The target is a hemerythrin domain-containing protein from Sedimenticola, with the sequence: MFNFFKRKAKSQPQPCAEITAPNTTIAYDSQLVAALKDDHQSLLMHYMKIEKKAKEQRFREVCSELAQFKYLFHQHIMTENVKLYVYLNRTISRDSDQCETVKAMRRDMRHIGKAVNQFIDRYNVWPWSTALEIDFITDLQEIGKALVERIKTEEEHLYPLYNPPVLEENL

The starting minibinder has the sequence: MEEKFAREFKKLSPEDQEKLRRKFRRLGRYMARGKISSETASTVIEILWDFAEMGLPELAYEFGQAMDRLMDQ

Backbone model:
């Protein structure tokens, strides 16, 4: 169990301008939201590549592109959970409408994440059966619709909540 | 990090300790398959949120970063 904590630490955070979540050492990262938005553009770009190749019936290449998409999706979700949501858990008032928004976004993300994972795992096998070839475009488009809607909601409603903490005397 | 986890784990209720033990065992089983899977990622996120909700946000952060680095391979 404890072996999961044996990793050499990355380079230290910059020593000056440490703005942290209350009563923690978790630093505010002014570049986080921009990086998360860049992840969104990368995910959408890879989705479009997969769709194009699937419409051209290049299913071996689709399977390979799905592996890259899976990696990017998991990395993005990990960054959100590690850096965004943990920070928000400490900075947003428990009795606020913002707290309810974050809770709802977490629940919805769990459902969408499960659906994306199931989709990727179904098609992460080579060679594909005829059934997989027939079903793929429909499944892909349902996932794409969910991803586009989620990305829009995150950028409009979730990411604006990520701010430097309010000073204790102003709370 | 390992010592900080051990200290904080001992302070948790028996119920919370068992909740984390079950999830760490599940994570270990997924990782033993030799591939990083969506089940692995999902289990890591569950543990991370358990830490955060148990009032251990720094452990959540550290665990998440450690697992992110491990899964990058």
């Amino acid at each position: 169990m404890f072996n999961f904590f044996k990793r050499k630490a990355k380079s230290q955070p910059q020593p000056c301008a440490e703005i942290t979540a209350p009563n923690t050492t978790i630093a505010y990262d002014s570049q986080l939201v921009a990086a998360l938005k860049d992840d969104h553009q990368s995910l959408l770009m890879h989705y479009m590549k997969i769709e194009k190749k699937a419409k051209e019936q290049r299913f071996r290449e689709v399977c390979s592109e799905l592996a890259q998409f899976k990696y990017l999706f998991h990395q993005h979700i990990m960054t959100e959970n590690v850096k965004l949501y943990v920070y928000l858990n400490r900075t947003i008032s428990r009795d606020s409408d913002q707290c309810e928004t974050v809770k709802a976004m977490r629940r919805d993300m769990r459902h969408i994440g499960k659906a994306v994972n199931q989709f990727i795992d179904r098609y992460n096998v080579w060679p594909w059966s005829t059934a997989l070839e027939i079903d793929f475009i429909t499944d892909l488009q349902e996932i794409g619709k969910a991803l586009v809607e989620r990305i829009k909601t995150e950028e409009e409603h979730l990411y604006p909540l990520y701010n430097p903490p309010v000073l204790e005397e102003n709370l | 990090m390992e010592e900080k986890f051990a200290r904080e784990f001992k302070k948790l209720s028996p119920e919370d300790q068992e909740k984390l033990r079950r999830k760490f065992r599940r994570l270990g089983r997924y990782m033993a398959r030799g591939k990083i899977s969506s089940e692995t990622a999902s289990t890591v996120i569950e543990i991370l949120w358990d830490f955060a909700e148990m009032g251990l946000p720094e452990l959540a952060y550290e665990f998440g970063q450690a697992m992110d680095r491990l899964m990058d391979q």

All structures and changes in binding described here come from computation, not from measurement.

The first round makes the substitution D68L in helix 4 of the binder, where the aspartate hydrogen-bonds to target Q75 and rests against M78. Computed binding goes up sharply, and the variant becomes the incumbent, the design on which further substitutions are made. The leucine gives up the hydrogen bond but lies against target M78, T79 and V82. Elsewhere, binder W49 reaches target N89 and binder Y61 reaches target K83, while the salt bridge from binder E53 to target R106 is lost. The surface around M78 and V82 is largely nonpolar, so it probably suits leucine much better than a carboxylate, which is costly to remove from water.

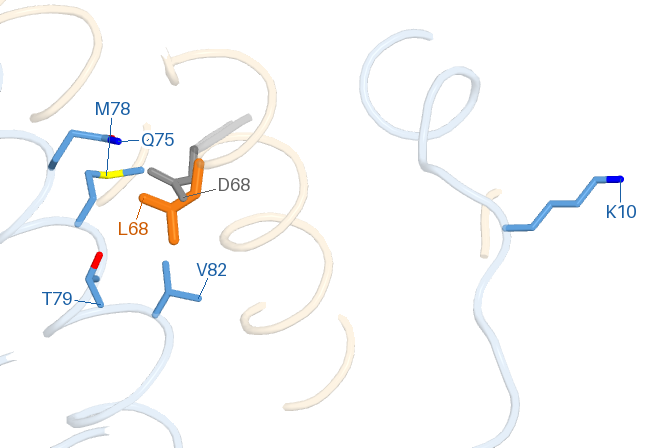
D68L is shown with the old side chain in gray, the new one in orange, and target residues including Q75, M78, T79 and V82 in blue. Throughout, dashed lines are the polar contacts of just the one model drawn; the description keeps to bonds found in a majority of the models.

Round two, L48V, shortens a helix 3 leucine that touches target N81, V82 and V86. The modelled interaction gets stronger, and the substitution is carried forward. Valine touches only V82, but binder I45 now meets target I77, binder A60 meets target V86, and the E53 salt bridge returns. A smaller side chain may let the surrounding residues settle more closely onto the target helix.

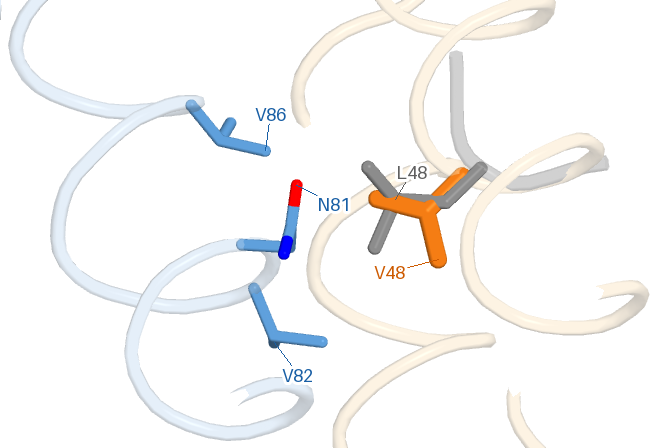
L48V is shown beside target N81, V82 and V86.

In round three, E62Q removes the charge from a helix 4 glutamate that has no consistent contact with the target. Computed binding is essentially unchanged, and the incumbent stands. The glutamine finds no partner either, which suggests that the position contributes little. The E53 salt bridge and the contact between binder F24 and target F5 drop out at no evident cost.

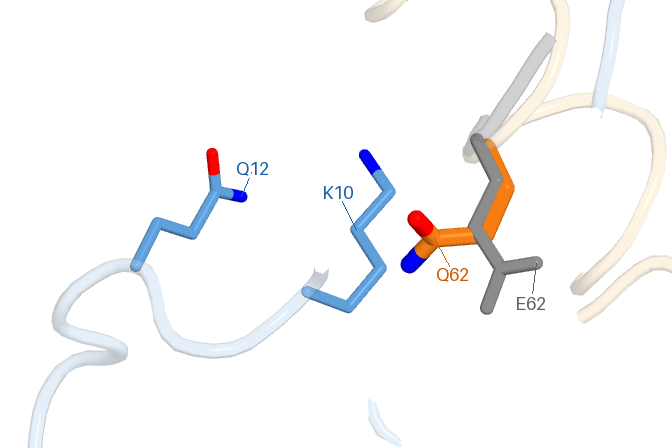
E62Q is shown with target K10 and Q12.

Round four tests E58I in helix 4, where the glutamate lies against target T24 and hydrogen-bonds to the backbone of T25. This substitution is expected to hurt and is not kept. Isoleucine preserves the contact with T24, but its hydrocarbon side chain cannot accept a hydrogen bond. Losing that polar link to the target loop is the likely cause.

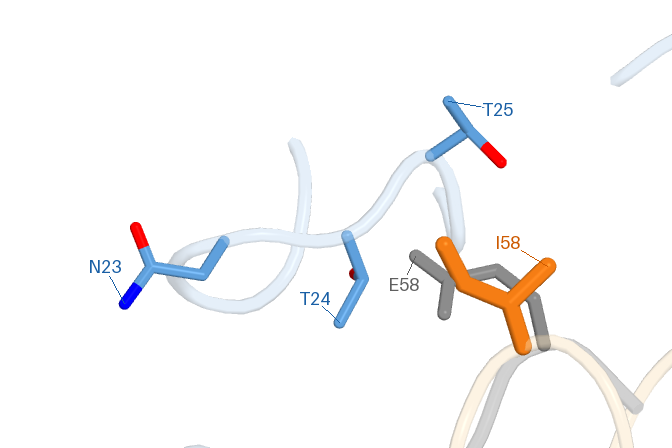
E58I is shown next to target N23, T24 and T25.

Round five returns to binder position 48 with V48M, replacing a valine that touches only target V82. Computed binding goes down steeply, so valine stays. Methionine reaches target N81 as well as V82, and binder Q65 also meets V82, but binder E2 and F24 lose target F5 and the E53 salt bridge disappears. Since both leucine and methionine fare worse than valine, a long side chain here probably crowds the target helix and disturbs the fit elsewhere.

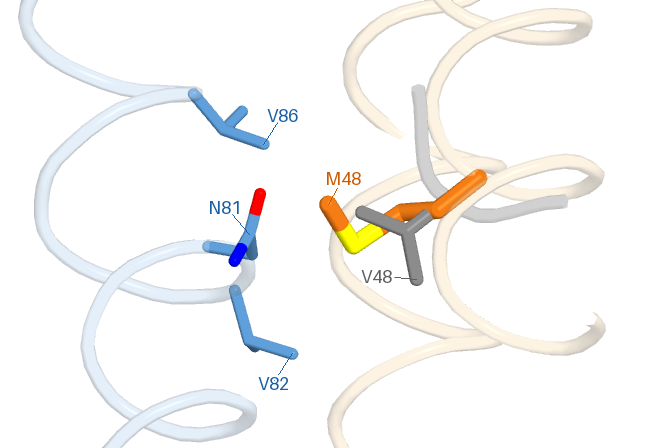
V48M is shown with target N81, V82 and V86.

In round six, W49F replaces the helix 3 tryptophan that spans target Y85, N89 and R106. The variant is expected to be a weaker binder and is set aside. Phenylalanine keeps Y85 and R106 and touches N81 in place of N89, while binder V48 parts from target V82 and binder E2 from target F5. The smaller ring may cover this broad patch less well than the indole does.

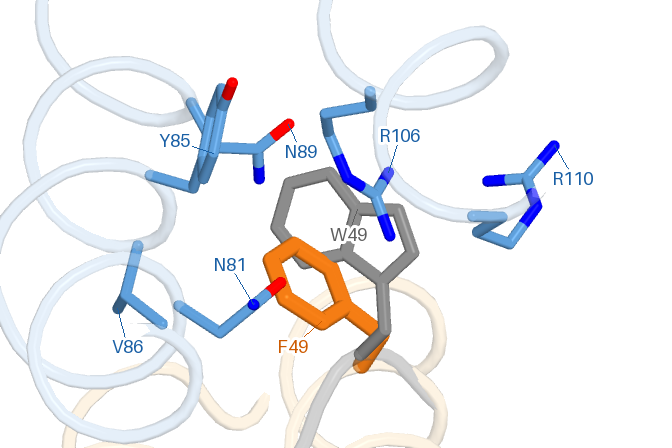
W49F is shown among target residues including N81, Y85, N89 and R106.

Round seven, A41S, adds a hydroxyl to a helix 3 alanine that sits against target H74 and M78. The modelled interaction holds about level, and alanine is retained. Serine touches the same residues without gaining a hydrogen bond, and the E53 salt bridge is again absent. The site appears to accept either small side chain.

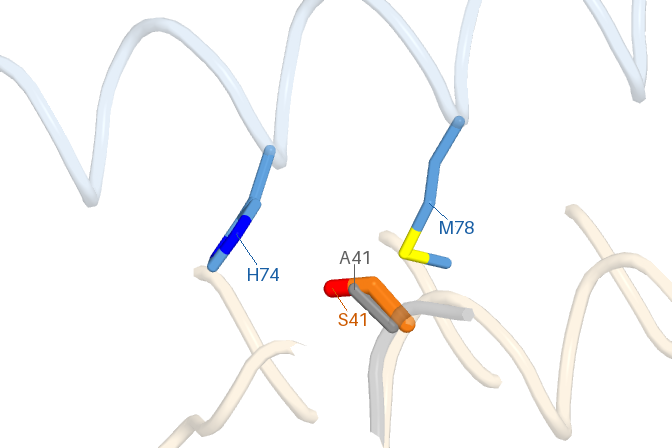
A41S is shown beside target H74 and M78.

Round eight reverses a charge in helix 4 with R69E, at an arginine that has no lasting partner on the target. Computed binding scarcely moves, leaving the incumbent in place. The glutamate is likewise unengaged, and the E53 salt bridge lapses. An acidic residue might seem suited to the target's basic N-terminal segment, but no stable pairing forms.

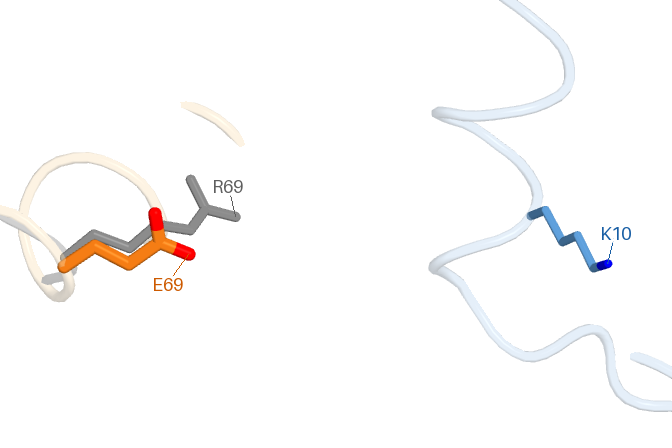
R69E is shown with target K10.

In round nine, A52L enlarges a helix 3 alanine that only grazes target N89. The substitution is expected to help, and it joins D68L and L48V in the incumbent. Leucine lies against target V86 and N89, and binder Y61 also gains V86. In exchange, binder V48, W49 and P57 lose their contacts with target V82, N89 and T24, respectively. The leucine probably fills space that alanine leaves open, burying enough of the nonpolar V86 to outweigh those losses.

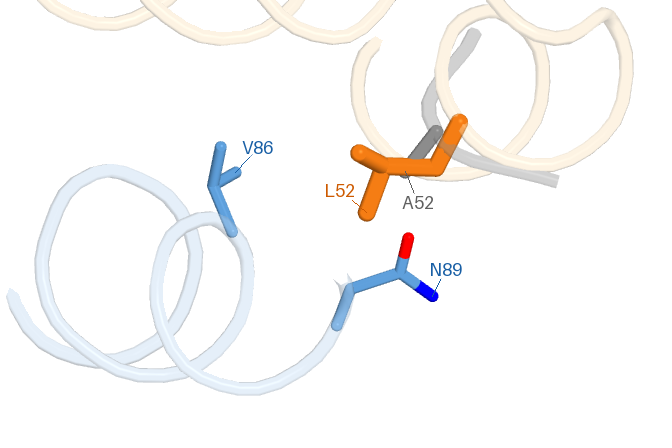
A52L is shown next to target V86 and N89.

Round ten moves to helix 1 with E2L. In the incumbent, this glutamate touches target F5 and K6 and hydrogen-bonds to the K6 backbone. The modelled interaction is about as strong as before, and the substitution is not adopted. Leucine makes no persistent contact, and the binder's F5 and F24 lose their contacts with the target's N-terminal phenylalanines. The contacts do not explain why these losses cost so little.

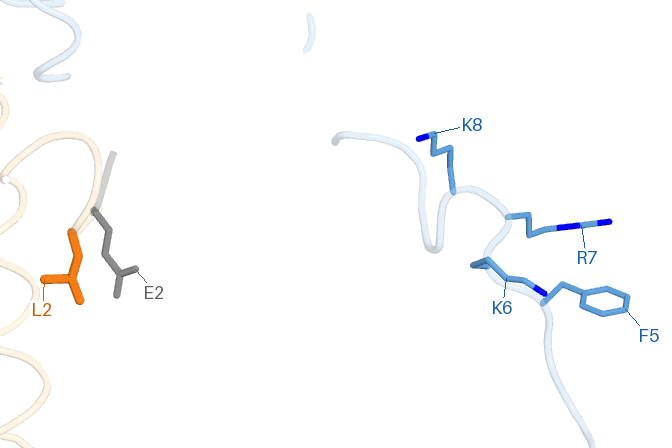
E2L is shown with target F5, K6, R7 and K8.

Round eleven, R69Q, puts a neutral amide in place of the unpaired helix 4 arginine. This is expected neither to help nor to hurt, so arginine remains. Glutamine lies along target A9 and K10 and hydrogen-bonds to the K10 backbone, while the bond from binder E2 to target K6 is lost. With positive, negative and neutral residues all faring alike, position 69 seems to have little influence.

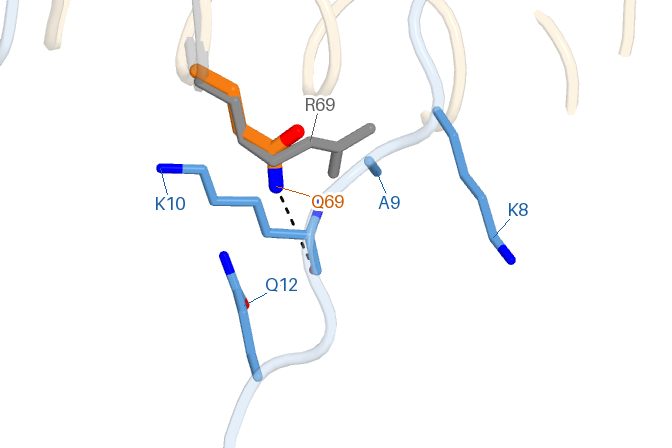
R69Q is shown beside target K8, A9, K10 and Q12.

In round twelve, E2I places a branched nonpolar residue where the binder's glutamate meets target F5 and K6. Computed binding stays about the same, as does the choice of incumbent. Like leucine, isoleucine fails to engage the target, and the same aromatic contacts of binder F5 and F24 disappear. The target's N-terminal loop may be flexible enough to rearrange at little cost.

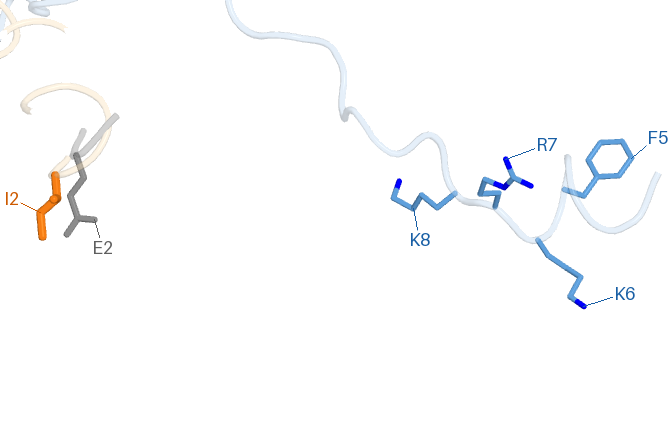
E2I is shown with target F5, K6, R7 and K8.

Round thirteen introduces S38H in helix 3, where the serine touches target N117. The variant is expected to bind about as well as the incumbent and is not carried forward. Histidine keeps the contact and adds a hydrogen bond to N117, while binder E2 loses its bond to target K6. At the rim of an interface, a new hydrogen bond may do little more than replace one with water.

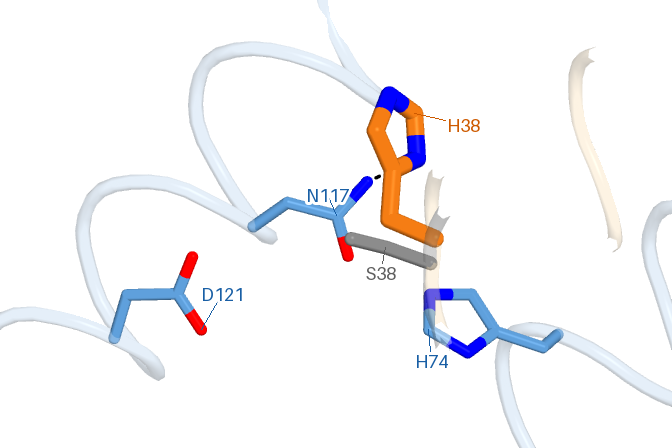
S38H is shown with target H74, N117 and D121.

In round fourteen, L27D puts a charge into helix 2, at a leucine that rests on target F4. The modelled interaction gets weaker, and leucine is kept. Aspartate has no regular contact with the target. Binder E2 also loses target K6 and binder D72 loses its hydrogen bond to target Y71, although binder M71 gains target Q75. The likely reason is that a short, charged side chain cannot give the F4 ring the nonpolar surface that leucine provides.

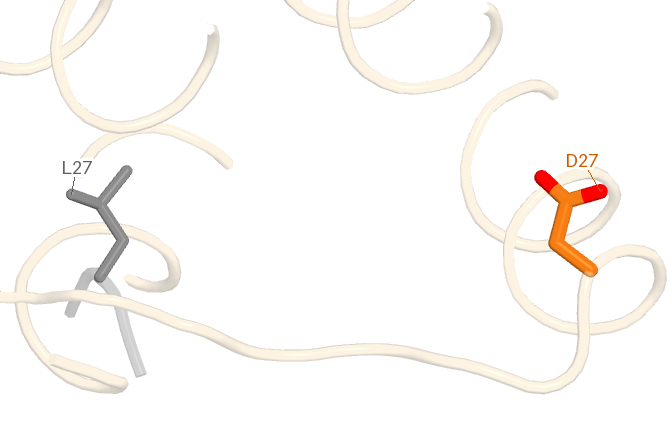
L27D is shown with the old binder superimposed on the new pose and no target residue near enough to be drawn.

Round fifteen, R21S, shortens a helix 2 arginine that only brushes target M1. There is no appreciable change in computed binding, and the incumbent holds. Serine is just as marginal a neighbor of that methionine, and the hydrogen bond from binder E2 to target K6 drops out. Neither the length nor the charge of the arginine appears to matter much.

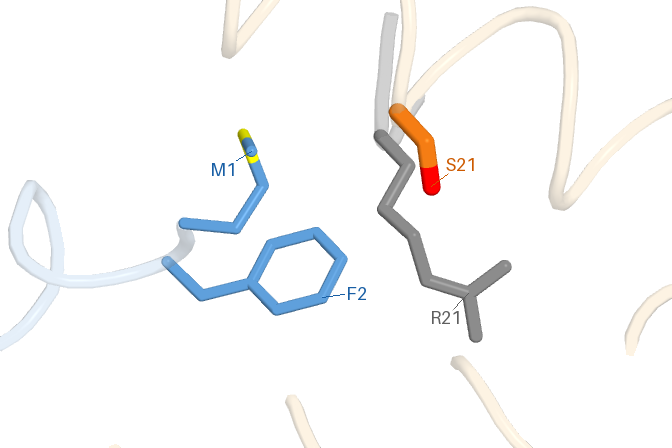
R21S is shown with target M1 and F2.

Round sixteen tries E2M, again replacing the glutamate that contacts target F5 and K6. The modelled interaction gets neither stronger nor weaker, and glutamate stays. Methionine has no settled partner; binder I36 gains target Y71, and binder F51 loses target F5. Leucine, isoleucine and methionine all give up the glutamate's contacts without penalty, which suggests that those contacts add little.

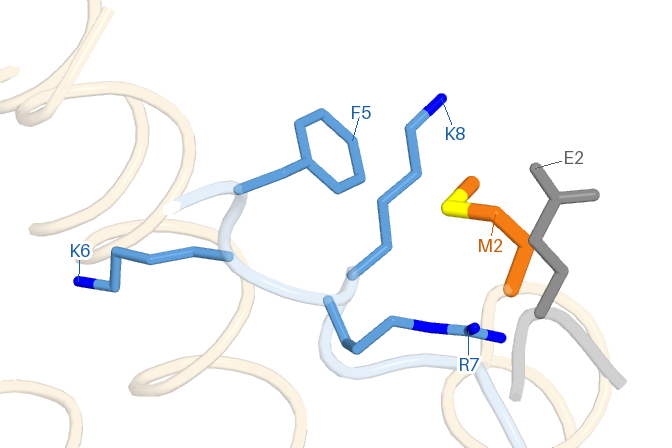
E2M is shown with target F5, K6, R7 and K8.

In round seventeen, W49Y replaces a tryptophan that now hydrogen-bonds to target N81 and lies against Y85 and R106. Computed binding goes down, and the incumbent keeps its tryptophan. Tyrosine touches R106 and hydrogen-bonds to it, but loses N81 and Y85. Along the same helix, binder A41 and I45 part from target H74 and I77, respectively. Together with W49F, this suggests that the site favors the breadth of the indole over a single ring.

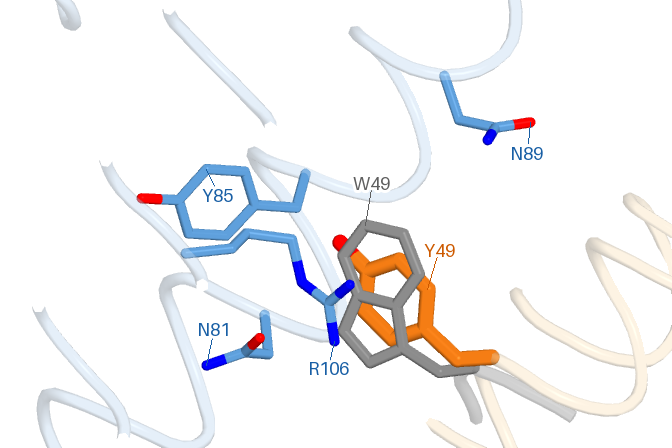
W49Y is shown among target N81, Y85, N89 and R106.

Round eighteen, G28L, adds a side chain at a helix 2 glycine that is only just within reach of target F4. The substitution is expected to make little difference and is not kept. Leucine does settle against F4, while binder E2 loses its hydrogen bond to target K6. Binder F24, L27, M31 and M67 already surround that ring, so further cover may be redundant.

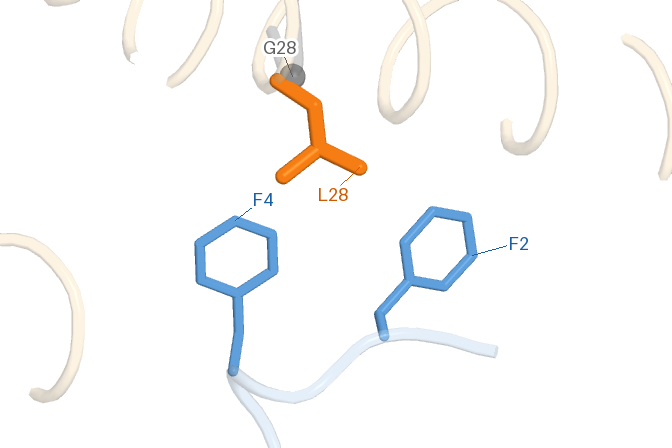
G28L is shown beside target F2 and F4.

The best design of the series is D68L/L48V/A52L, which is expected to be a much stronger binder than the starting design and has a confidently predicted interface. Its sequence is: MEEKFAREFKKLSPEDQEKLRRKFRRLGRYMARGKISSETASTVIEIVWDFLEMGLPELAYEFGQAMLRLMDQ

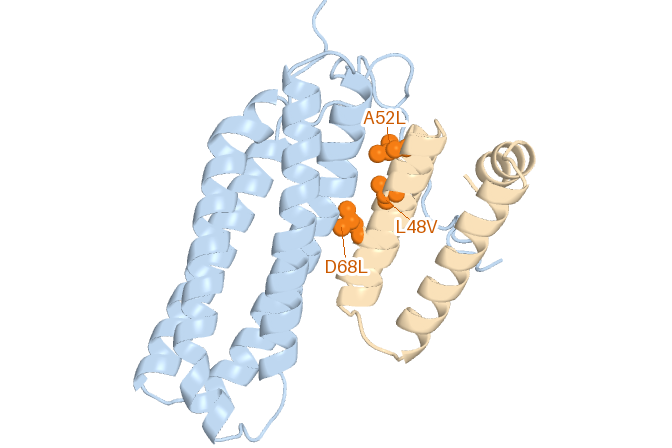
The final complex is shown with the target in pale blue, the binder in pale orange and the side chains of D68L/L48V/A52L as orange spheres.

Against this target, the predictions favor a closely fitted nonpolar surface along the target helix that runs through H74 to N89. Leucine at binder position 68 covers target M78, T79 and V82, and leucine at 52 covers V86 and N89, with binder A41, V44, I45, Y61 and M71 completing the face. Size must be matched site by site. Binder position 48 does best with valine, although it no longer touches the target in the final design, and position 41 accepts alanine or serine. Position 49 favors tryptophan, which reaches target N81, Y85 and R106 together.

At the target's loops, the predictions favor a hydrogen-bond acceptor, glutamate, at binder position 58 for the backbone of target T25. They also favor leucine at position 27, within the hydrophobic cluster that holds target F4 and F5. They argue against aspartate at binder position 27 or 68, a long side chain at 48, a smaller aromatic ring at 49 and isoleucine at 58. The substitutions tried at binder positions 2, 21, 28, 38, 62 and 69 leave computed binding about where it is, even when they add a contact or a hydrogen bond, so the predicted gains lie in the fit against the central helix more than in additions around its edge.